# A minibinder against a bacterial tRNA-binding domain-containing protein

The target, a bacterial tRNA-binding domain-containing protein: MTTITYEEFERVNLRSGTIVKVEEFPRAKKPAFKVWADFGPEIGVLQTSAQVTVHYTPQFLIGRQIVGCVNLGEKNIAGFTSQFLLVGFADESGAICLITVDPKVPNGQKMH

The starting binder, 63 residues long: VLSRRERAEEFELYFQVLRDYREEGYSMKYINRLLDVFVEDIEDEEEAEEFRRALLERLRRSR

Computed backbone of the complex, before any changes:
Amino acid sequence: MTTITYEEFERVNLRSGTIVKVEEFPRAKKPAFKVWADFGPEIGVLQTSAQVTVHYTPQFLIGRQIVGCVNLGEKNIAGFTSQFLLVGFADESGAICLITVDPKVPNGQKMH
Amino acid sequence: VLSRRERAEEFELYFQVLRDYREEGYSMKYINRLLDVFVEDIEDEEEAEEFRRALLERLRRSR
């Protein structure tokens, strides 16, 4: 297993954010939502495509605090530009389970 | 593009976000930036302004 340095860990820009908007994404090849998350005043609101349709609805997602990686660059998915990676874990069935922050923190806090 | 029913459901969720942000102490300047995100997919300018105005009025009444 290759180890990394603390500096390498810090280069992965993981931030706290709050989901503020969710839309259906019918053009996506796999079931997905369009998700907008507020990462605080310095970063702002970013958008992404996320395959989180198994466990979640827009009603559950909106207002939820999440973790996003904001420095992977942009990616176009079915004509929609993704600006961050909404991070989570796969459960036994392979469905994505999101990470949340408890208790809540300000948006835009960097993971360390 | 959302149906009339889907837009009504969307409105209530956005109102809840705005109310929560106000309770957490966010400024009206910040709240207006969220409103920009909420209406950016509404192509008709008059419809977008009406949606924004309705959310702000709902937020005012919820004090």
């Amino acid at each position: 297993m290759t180890t990394i340095t603390y500096e390498e860990f810090e280069r992965v820009n993981l931030r706290s954010g709050t989901i503020v908007k969710v839309e259906e994404f019918p053009r996506a090849k796999k079931p997905a939502f369009k998700v907008w998350a507020d990462f605080g005043p310095e970063i702002g609101v970013l958008q992404t495509s996320a395959q989180v349709t198994v466990h979640y609805t827009p009603q559950f997602l909106i207002g939820r605090q999440i973790v996003g990686c904001v420095n992977l660059g942009e990616k176009n998915i079915a004509g929609f530009t993704s600006q961050f990676l909404l991070v989570g874990f796969a459960d036994e069935s392979g469905a994505i389970c999101l990470i949340t922050v408890d208790p809540k923190v300000p948006n835009g806090q960097k993971m360390h | 593009v959302l149906s009339r029913r889907e837009r009504a459901e969307e409105f209530e969720l956005y109102f809840q976000v705005l109310r929560d942000y106000r309770e957490e102490g966010y400024s009206m300047k910040y709240i207006n930036r969220l409103l920009d995100v909420f209406v950016e997919d509404i192509e008709d300018e008059e419809e977008a302004e009406e949606f924004r105005r309705a959310l702000l009025e709902r937020l005012r009444r919820s004090r």

The site lies mostly on the target's strands, where hydrophobic V20 sits near K21, E23, W36 and V45. One side offers acidic D38, the loop residues G40 and P41, and N107; another offers Q59 and I62. The binder meets this surface with L13, Y14, V17 and Y21 from its first helix, Y30, V37 and F38 from its second, and D41 from the following loop.

All structures and binding effects described here are computed predictions, not measurements. Each round makes two mutations in the template, the best design so far, which at first is the starting binder.

## The second helix and its neighbours

Round 1 makes Y30->Q and D41->Y, a pair predicted to underperform the template by a wide margin. In the template, binder Y30 hydrogen-bonds to target D38 and lies against G40 and P41, while binder D41 forms a salt bridge with target K21. The variant cannot be placed reliably on the target, so its contacts are unknown.

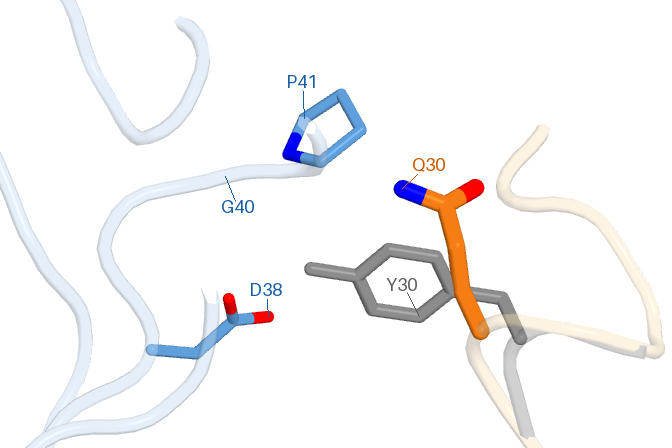
Y30->Q beside target D38, G40 and P41, with the old side chain gray, the new one orange and target residues blue. These views use one predicted model apiece and draw its polar contacts as dashes; some don't hold up in repeat predictions, and the text doesn't count them.

In round 2, Y14->F and Y30->H leave the modelled interface plausibly as stable as before. Binder F14 rests on target K21 as the tyrosine does, suggesting that the hydroxyl is dispensable. Binder H30 keeps the hydrogen bond to target D38 and the contact with G40 and P41, probably because histidine also combines a flat ring with a hydrogen-bond donor. A tie leaves the template unchanged.

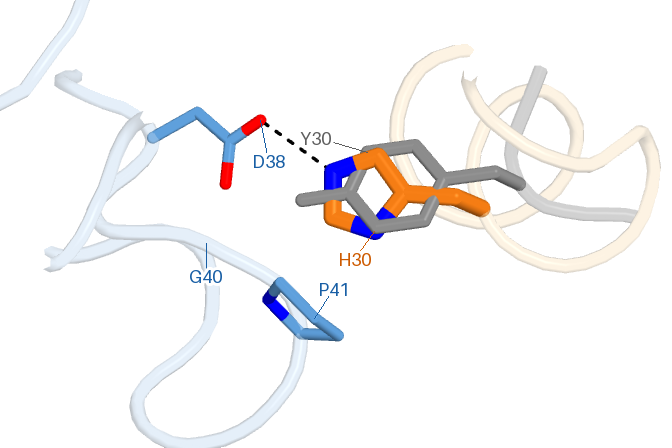
Y30->H beside target D38, G40 and P41.

Round 3 brings V37->I and F38->W, and predicted affinity stands about level with the template's. Binder I37 still touches target V45 but loses W36 and the backbone hydrogen bond to K21. Binder W38 trades packing against target V20 for a hydrogen bond to its backbone. Some first-helix packing disappears while binder Y26 gains bonds to target N107, so gains and losses may cancel.

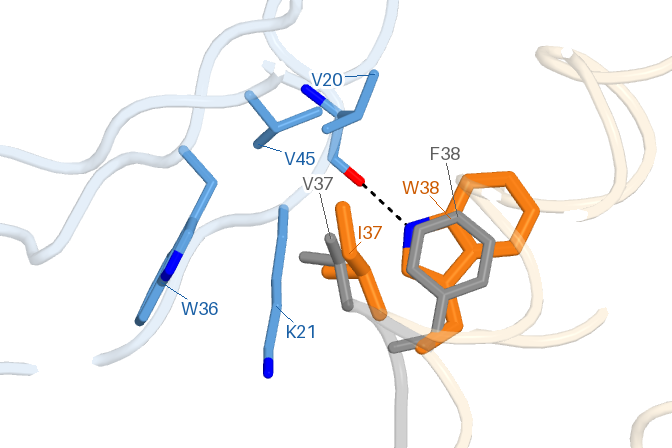
V37->I and F38->W among target V20, K21, W36 and V45.

Round 4 tries L13->I and D41->E, and the variant is expected to bind far more weakly than the template. Binder I13 keeps target I62 but loses Q59. Binder E41 loses the salt bridge to target K21 and presses against E23, another acid. Glutamate preserves the charge, but its extra carbon seems to put that charge in a less useful place.

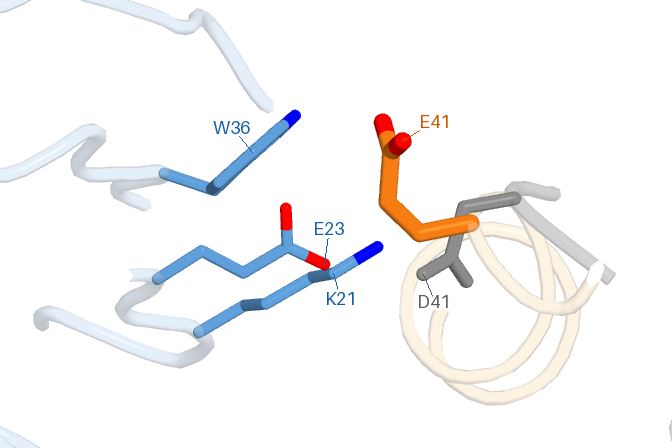
D41->E near target K21, E23 and W36.

Round 5 pairs Y30->A with E40->F and falls far short of the template in the prediction. Alanine has neither the ring nor the hydroxyl that binder Y30 presents to target D38, G40 and P41. Binder E40, on the second helix, only grazes target K21, W36 and Q47 in the template. No dependable bound arrangement emerges to show what phenylalanine does there.

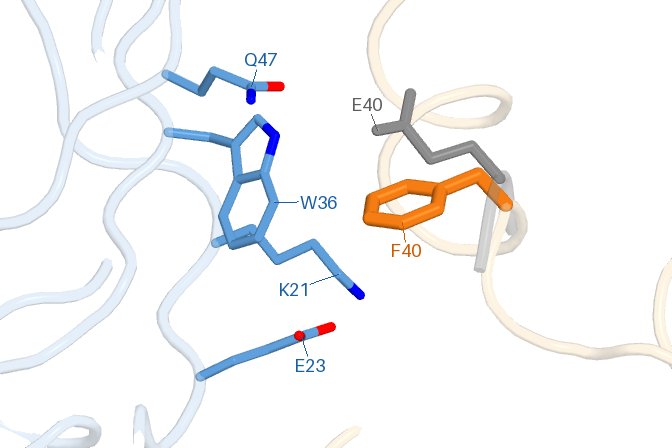
E40->F near target K21, E23, W36 and Q47.

## The face of the first helix

After V17->M and Y21->H in round 6, the computed interface is plausibly much less stable. Binder V17 and Y21 both cover target V20 in the template, and Y21 also hydrogen-bonds to target D38 and N107. Methionine might crowd the surface and histidine might not reach those partners, but the variant's placement is too uncertain to tell.

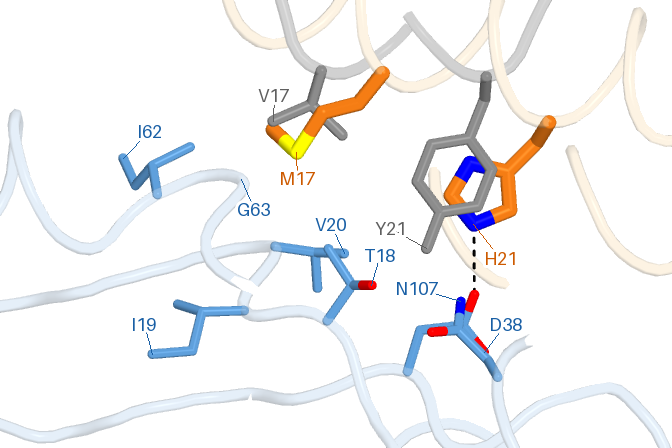
V17->M and Y21->H with target residues including V20, D38, I62 and N107.

Round 7 makes L13->A and E40->K, and predicted affinity stands below the template's. Binder A13 retains target I62 but no longer reaches Q59, and binder V17 and Y21 come away from target V20. Binder K40 stays at the fringe of the site. Thinner hydrophobic packing is a reasonable explanation, despite some new contacts elsewhere, though the charge reversal could also matter.

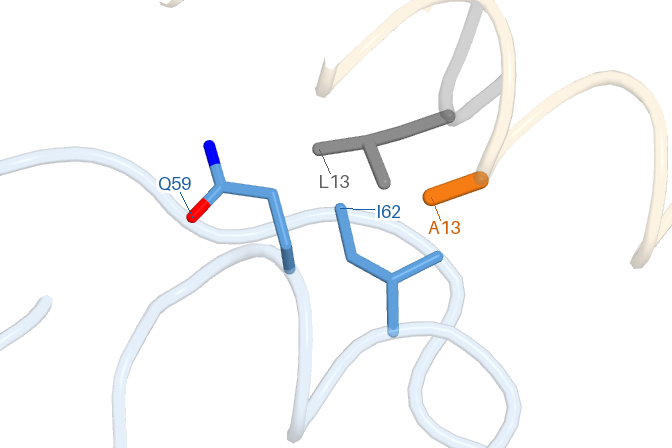
L13->A beside target Q59 and I62.

The round 8 variant, with Y21->E and Y26->L, is predicted to bind much more weakly than the template. Binder E21 puts a negative charge beside target D38, where tyrosine offers a hydrogen bond, so repulsion is likely. Binder L26, in the loop between the helices, meets target P41, whereas Y26 only brushes N107. The salt bridge from binder E24 to target K104 is also lost.

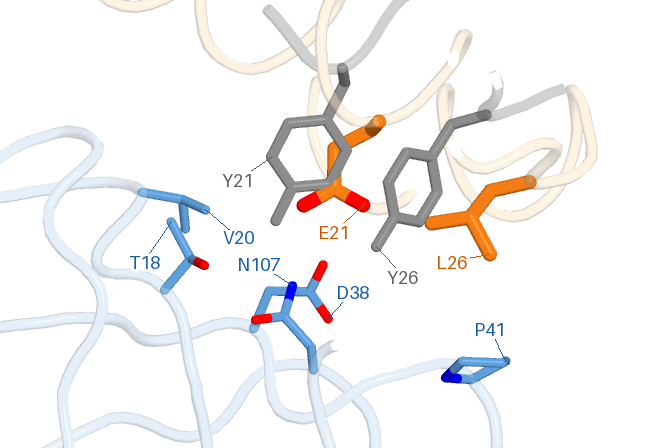
Y21->E and Y26->L near target T18, V20, D38, P41 and N107.

Round 9 combines Y21->L with E40->N and is computed to trail the template badly. Leucine cannot make the side-chain hydrogen bonds of binder Y21 to target D38 and N107, and asparagine removes a charge at the rim. With no trustworthy structure for this complex, the cause stays open.

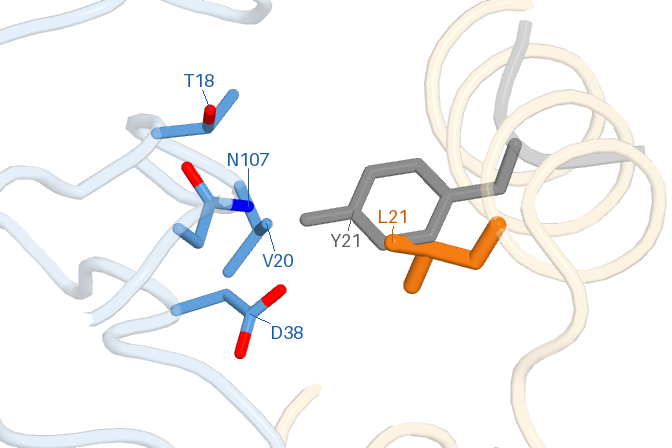
Y21->L near target T18, V20, D38 and N107.

With R19->K and Y21->A in round 10, the modelled interface is plausibly about as stable as the template's. Binder position 19 makes no lasting contact before or after, and A21 gives up the tyrosine's contacts. However, binder Y26 now hydrogen-bonds to target D38 and lies against P41, which may compensate. Losing Y21 is therefore unlikely to be the whole explanation for rounds 6, 8 and 9. The starting binder remains the template.

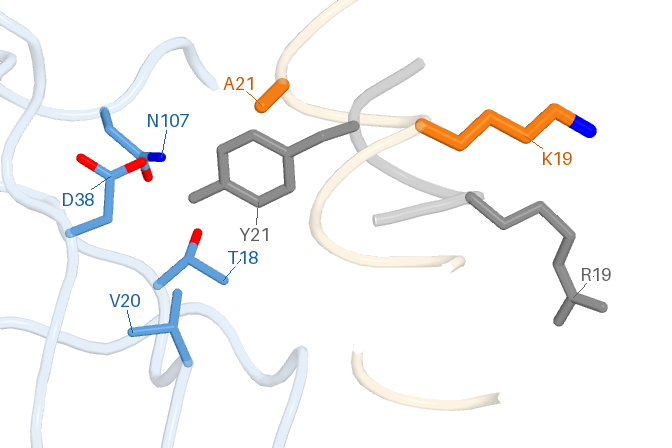
Y21->A and R19->K, with target T18, V20, D38 and N107.

## Around target V20 and D38

Round 11 introduces L34->I and F38->Q on the second helix, and predicted affinity stands above the template's. Binder L34 only skims target V20 and V45, whereas I34 settles against V20 and D38. Binder Q38 replaces the phenylalanine's packing with a hydrogen bond to the backbone of target V20, and binder Y14 gains target I62.

A strand can offer both hydrophobic side chains and free backbone groups, and this pair appears to use both. W38 also bonds to that backbone in round 3 without a net gain, so the bond alone may not be enough. Both mutations enter the template.

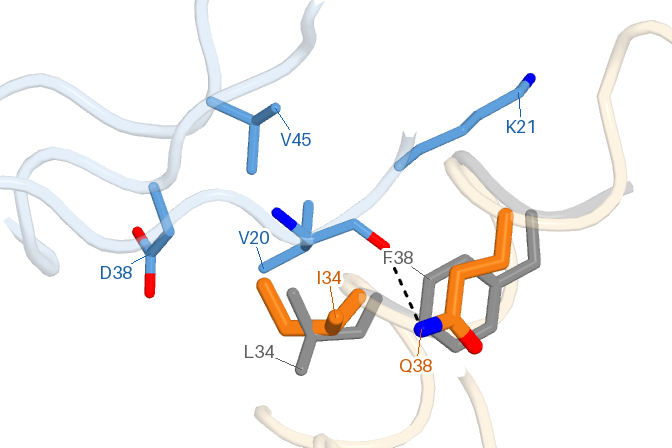
L34->I and F38->Q among target V20, K21, D38 and V45.

Round 12 makes L2->K and Y21->R, and the variant is expected to bind more tightly than the updated template. Binder position 2, in the N-terminal loop, goes from no lasting contact to a salt bridge with target E23. Binder R21 exchanges the tyrosine's hydrogen bonds for a salt bridge with target D38, and binder Y26 gains a hydrogen bond to the same acid.

Matching both acids with positive charges seems to outweigh losing the bridge from binder E24 to target K104, although neither mutation can be credited alone. Both are carried forward.

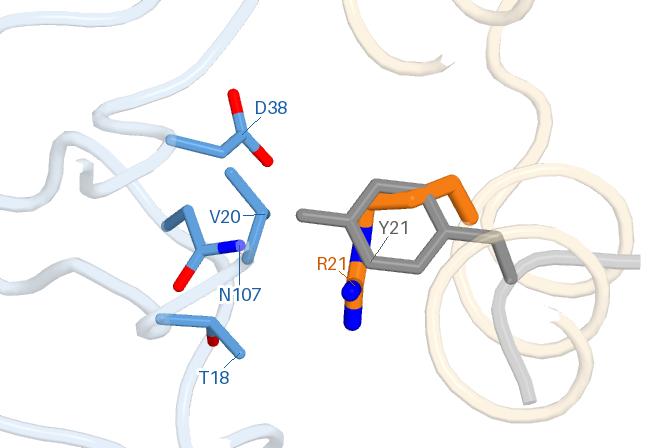
Y21->R near target T18, V20, D38 and N107.

Round 13 tries E9->H and R21->P, a set predicted to perform far below the template. Binder position 9 scarcely reaches target Q59 with either side chain. Proline removes the salt bridge to target D38 and, lacking a backbone NH, may distort the first helix. The binder shifts on the target, with its Y14 leaving target K21 and I62 and its V17 leaving target V20.

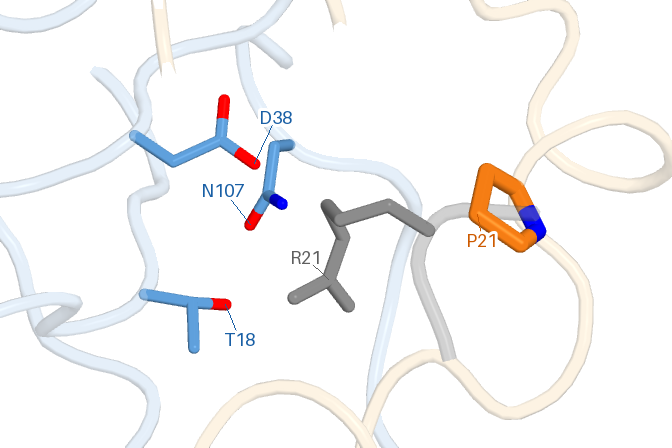
R21->P near target T18, D38 and N107.

In round 14, R21->K and Y30->H give a computed interface that is plausibly less stable. The binder's new lysine hydrogen-bonds to target T18 instead of pairing with D38, so positive charge alone does not appear to reproduce arginine's role. Binder H30 keeps its bond to target D38 but loses G44 and the bond to the G40 backbone. Binder Y26 also loses its bond to D38.

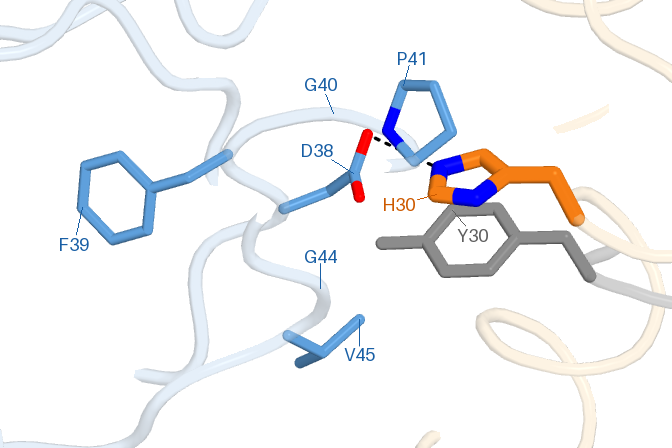
Y30->H beside target D38, F39, G40, P41, G44 and V45.

## The outer surface and flanking loops

Round 15 makes Q16->R and E23->D on the binder's first helix, and predicted affinity stays about level with the template's. Neither position holds a contact with the target before or after, which fits the lack of effect. Neither mutation is kept.

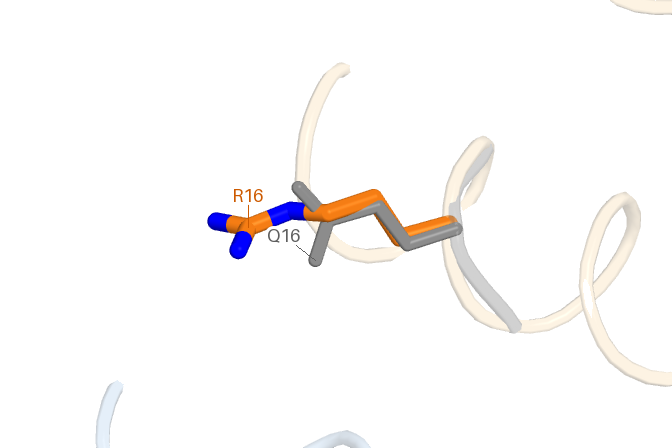
Q16->R, with no target residue close enough to draw.

Round 16 brings K2->H and D41->L, and the variant is modelled as binding far more weakly. Binder H2 loses the salt bridge to target E23. Binder L41 still lies against target K21 and E23 and adds W36, but cannot pair with the lysine's charge. The extra packing apparently does not repay the lost salt bridges.

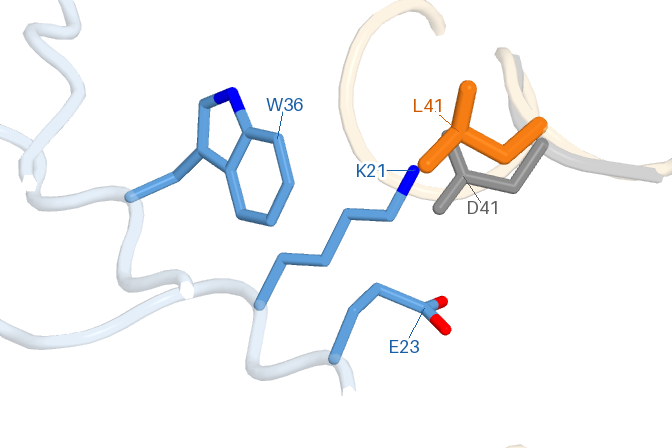
D41->L near target K21, E23 and W36.

Round 17 applies Y14->F and Y30->H to the current template and is predicted to roughly match it. Binder F14 preserves the contacts with target K21 and I62. Of the tyrosine's partners, binder H30 retains only target P41, and binder R21 loses its salt bridge to target D38. The contacts do not explain why this costs so little. The template stays as it is.

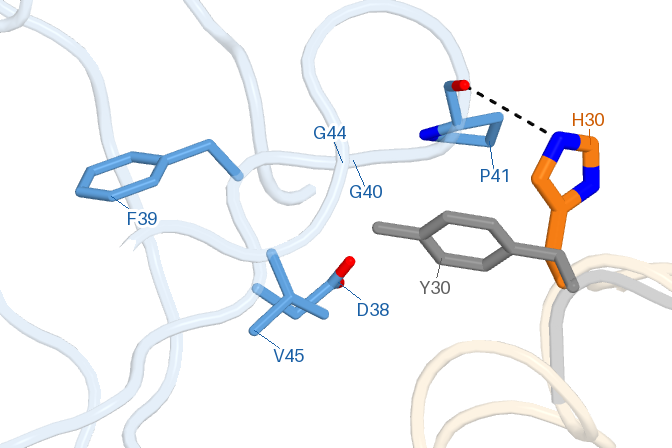
Y30->H with target D38, F39, G40, P41, G44 and V45.

## The whole interface

The best design comes from round 12 and carries L2->K, Y21->R, L34->I and F38->Q. It is predicted to bind far better than the starting binder, and its interface is modelled with confidence.

Its sequence: VKSRRERAEEFELYFQVLRDRREEGYSMKYINRILDVQVEDIEDEEEAEEFRRALLERLRRSR

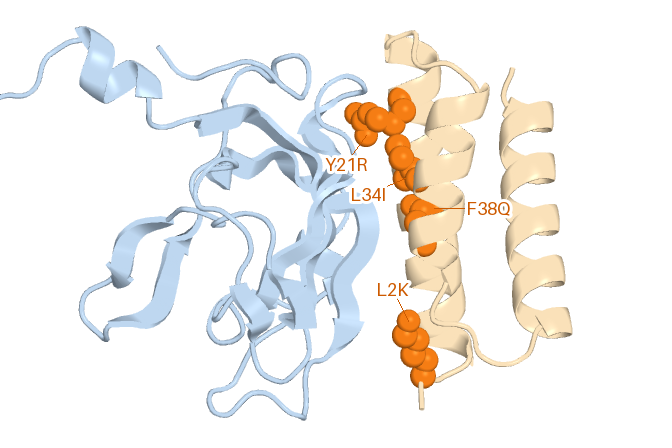
The final complex, with the target pale blue, the binder pale orange and side chains that differ from the start as orange spheres.

The predictions favor a hydrophobic centre, with binder L13 and an aromatic residue at 14 against target I62, V17 and I34 over target V20, and V37 against target W36 and V45. Beside these, binder Q38 supplies a hydrogen bond to the target's V20 backbone.

Around that centre, they favor well-placed charges and hydrogen-bond donors. Target D38 takes an arginine at binder position 21 and tyrosines at 26 and 30, with histidine tolerated at 30 when paired with F14. Target E23 takes a lysine at binder position 2, and target K21 an aspartate at 41.

Because the mutations come in pairs, blame for any single one is an inference. Still, the predictions argue against replacing binder D41, even with glutamate, and against trimming or reshaping L13, removing the ring at 30, or placing an acid or a proline at 21.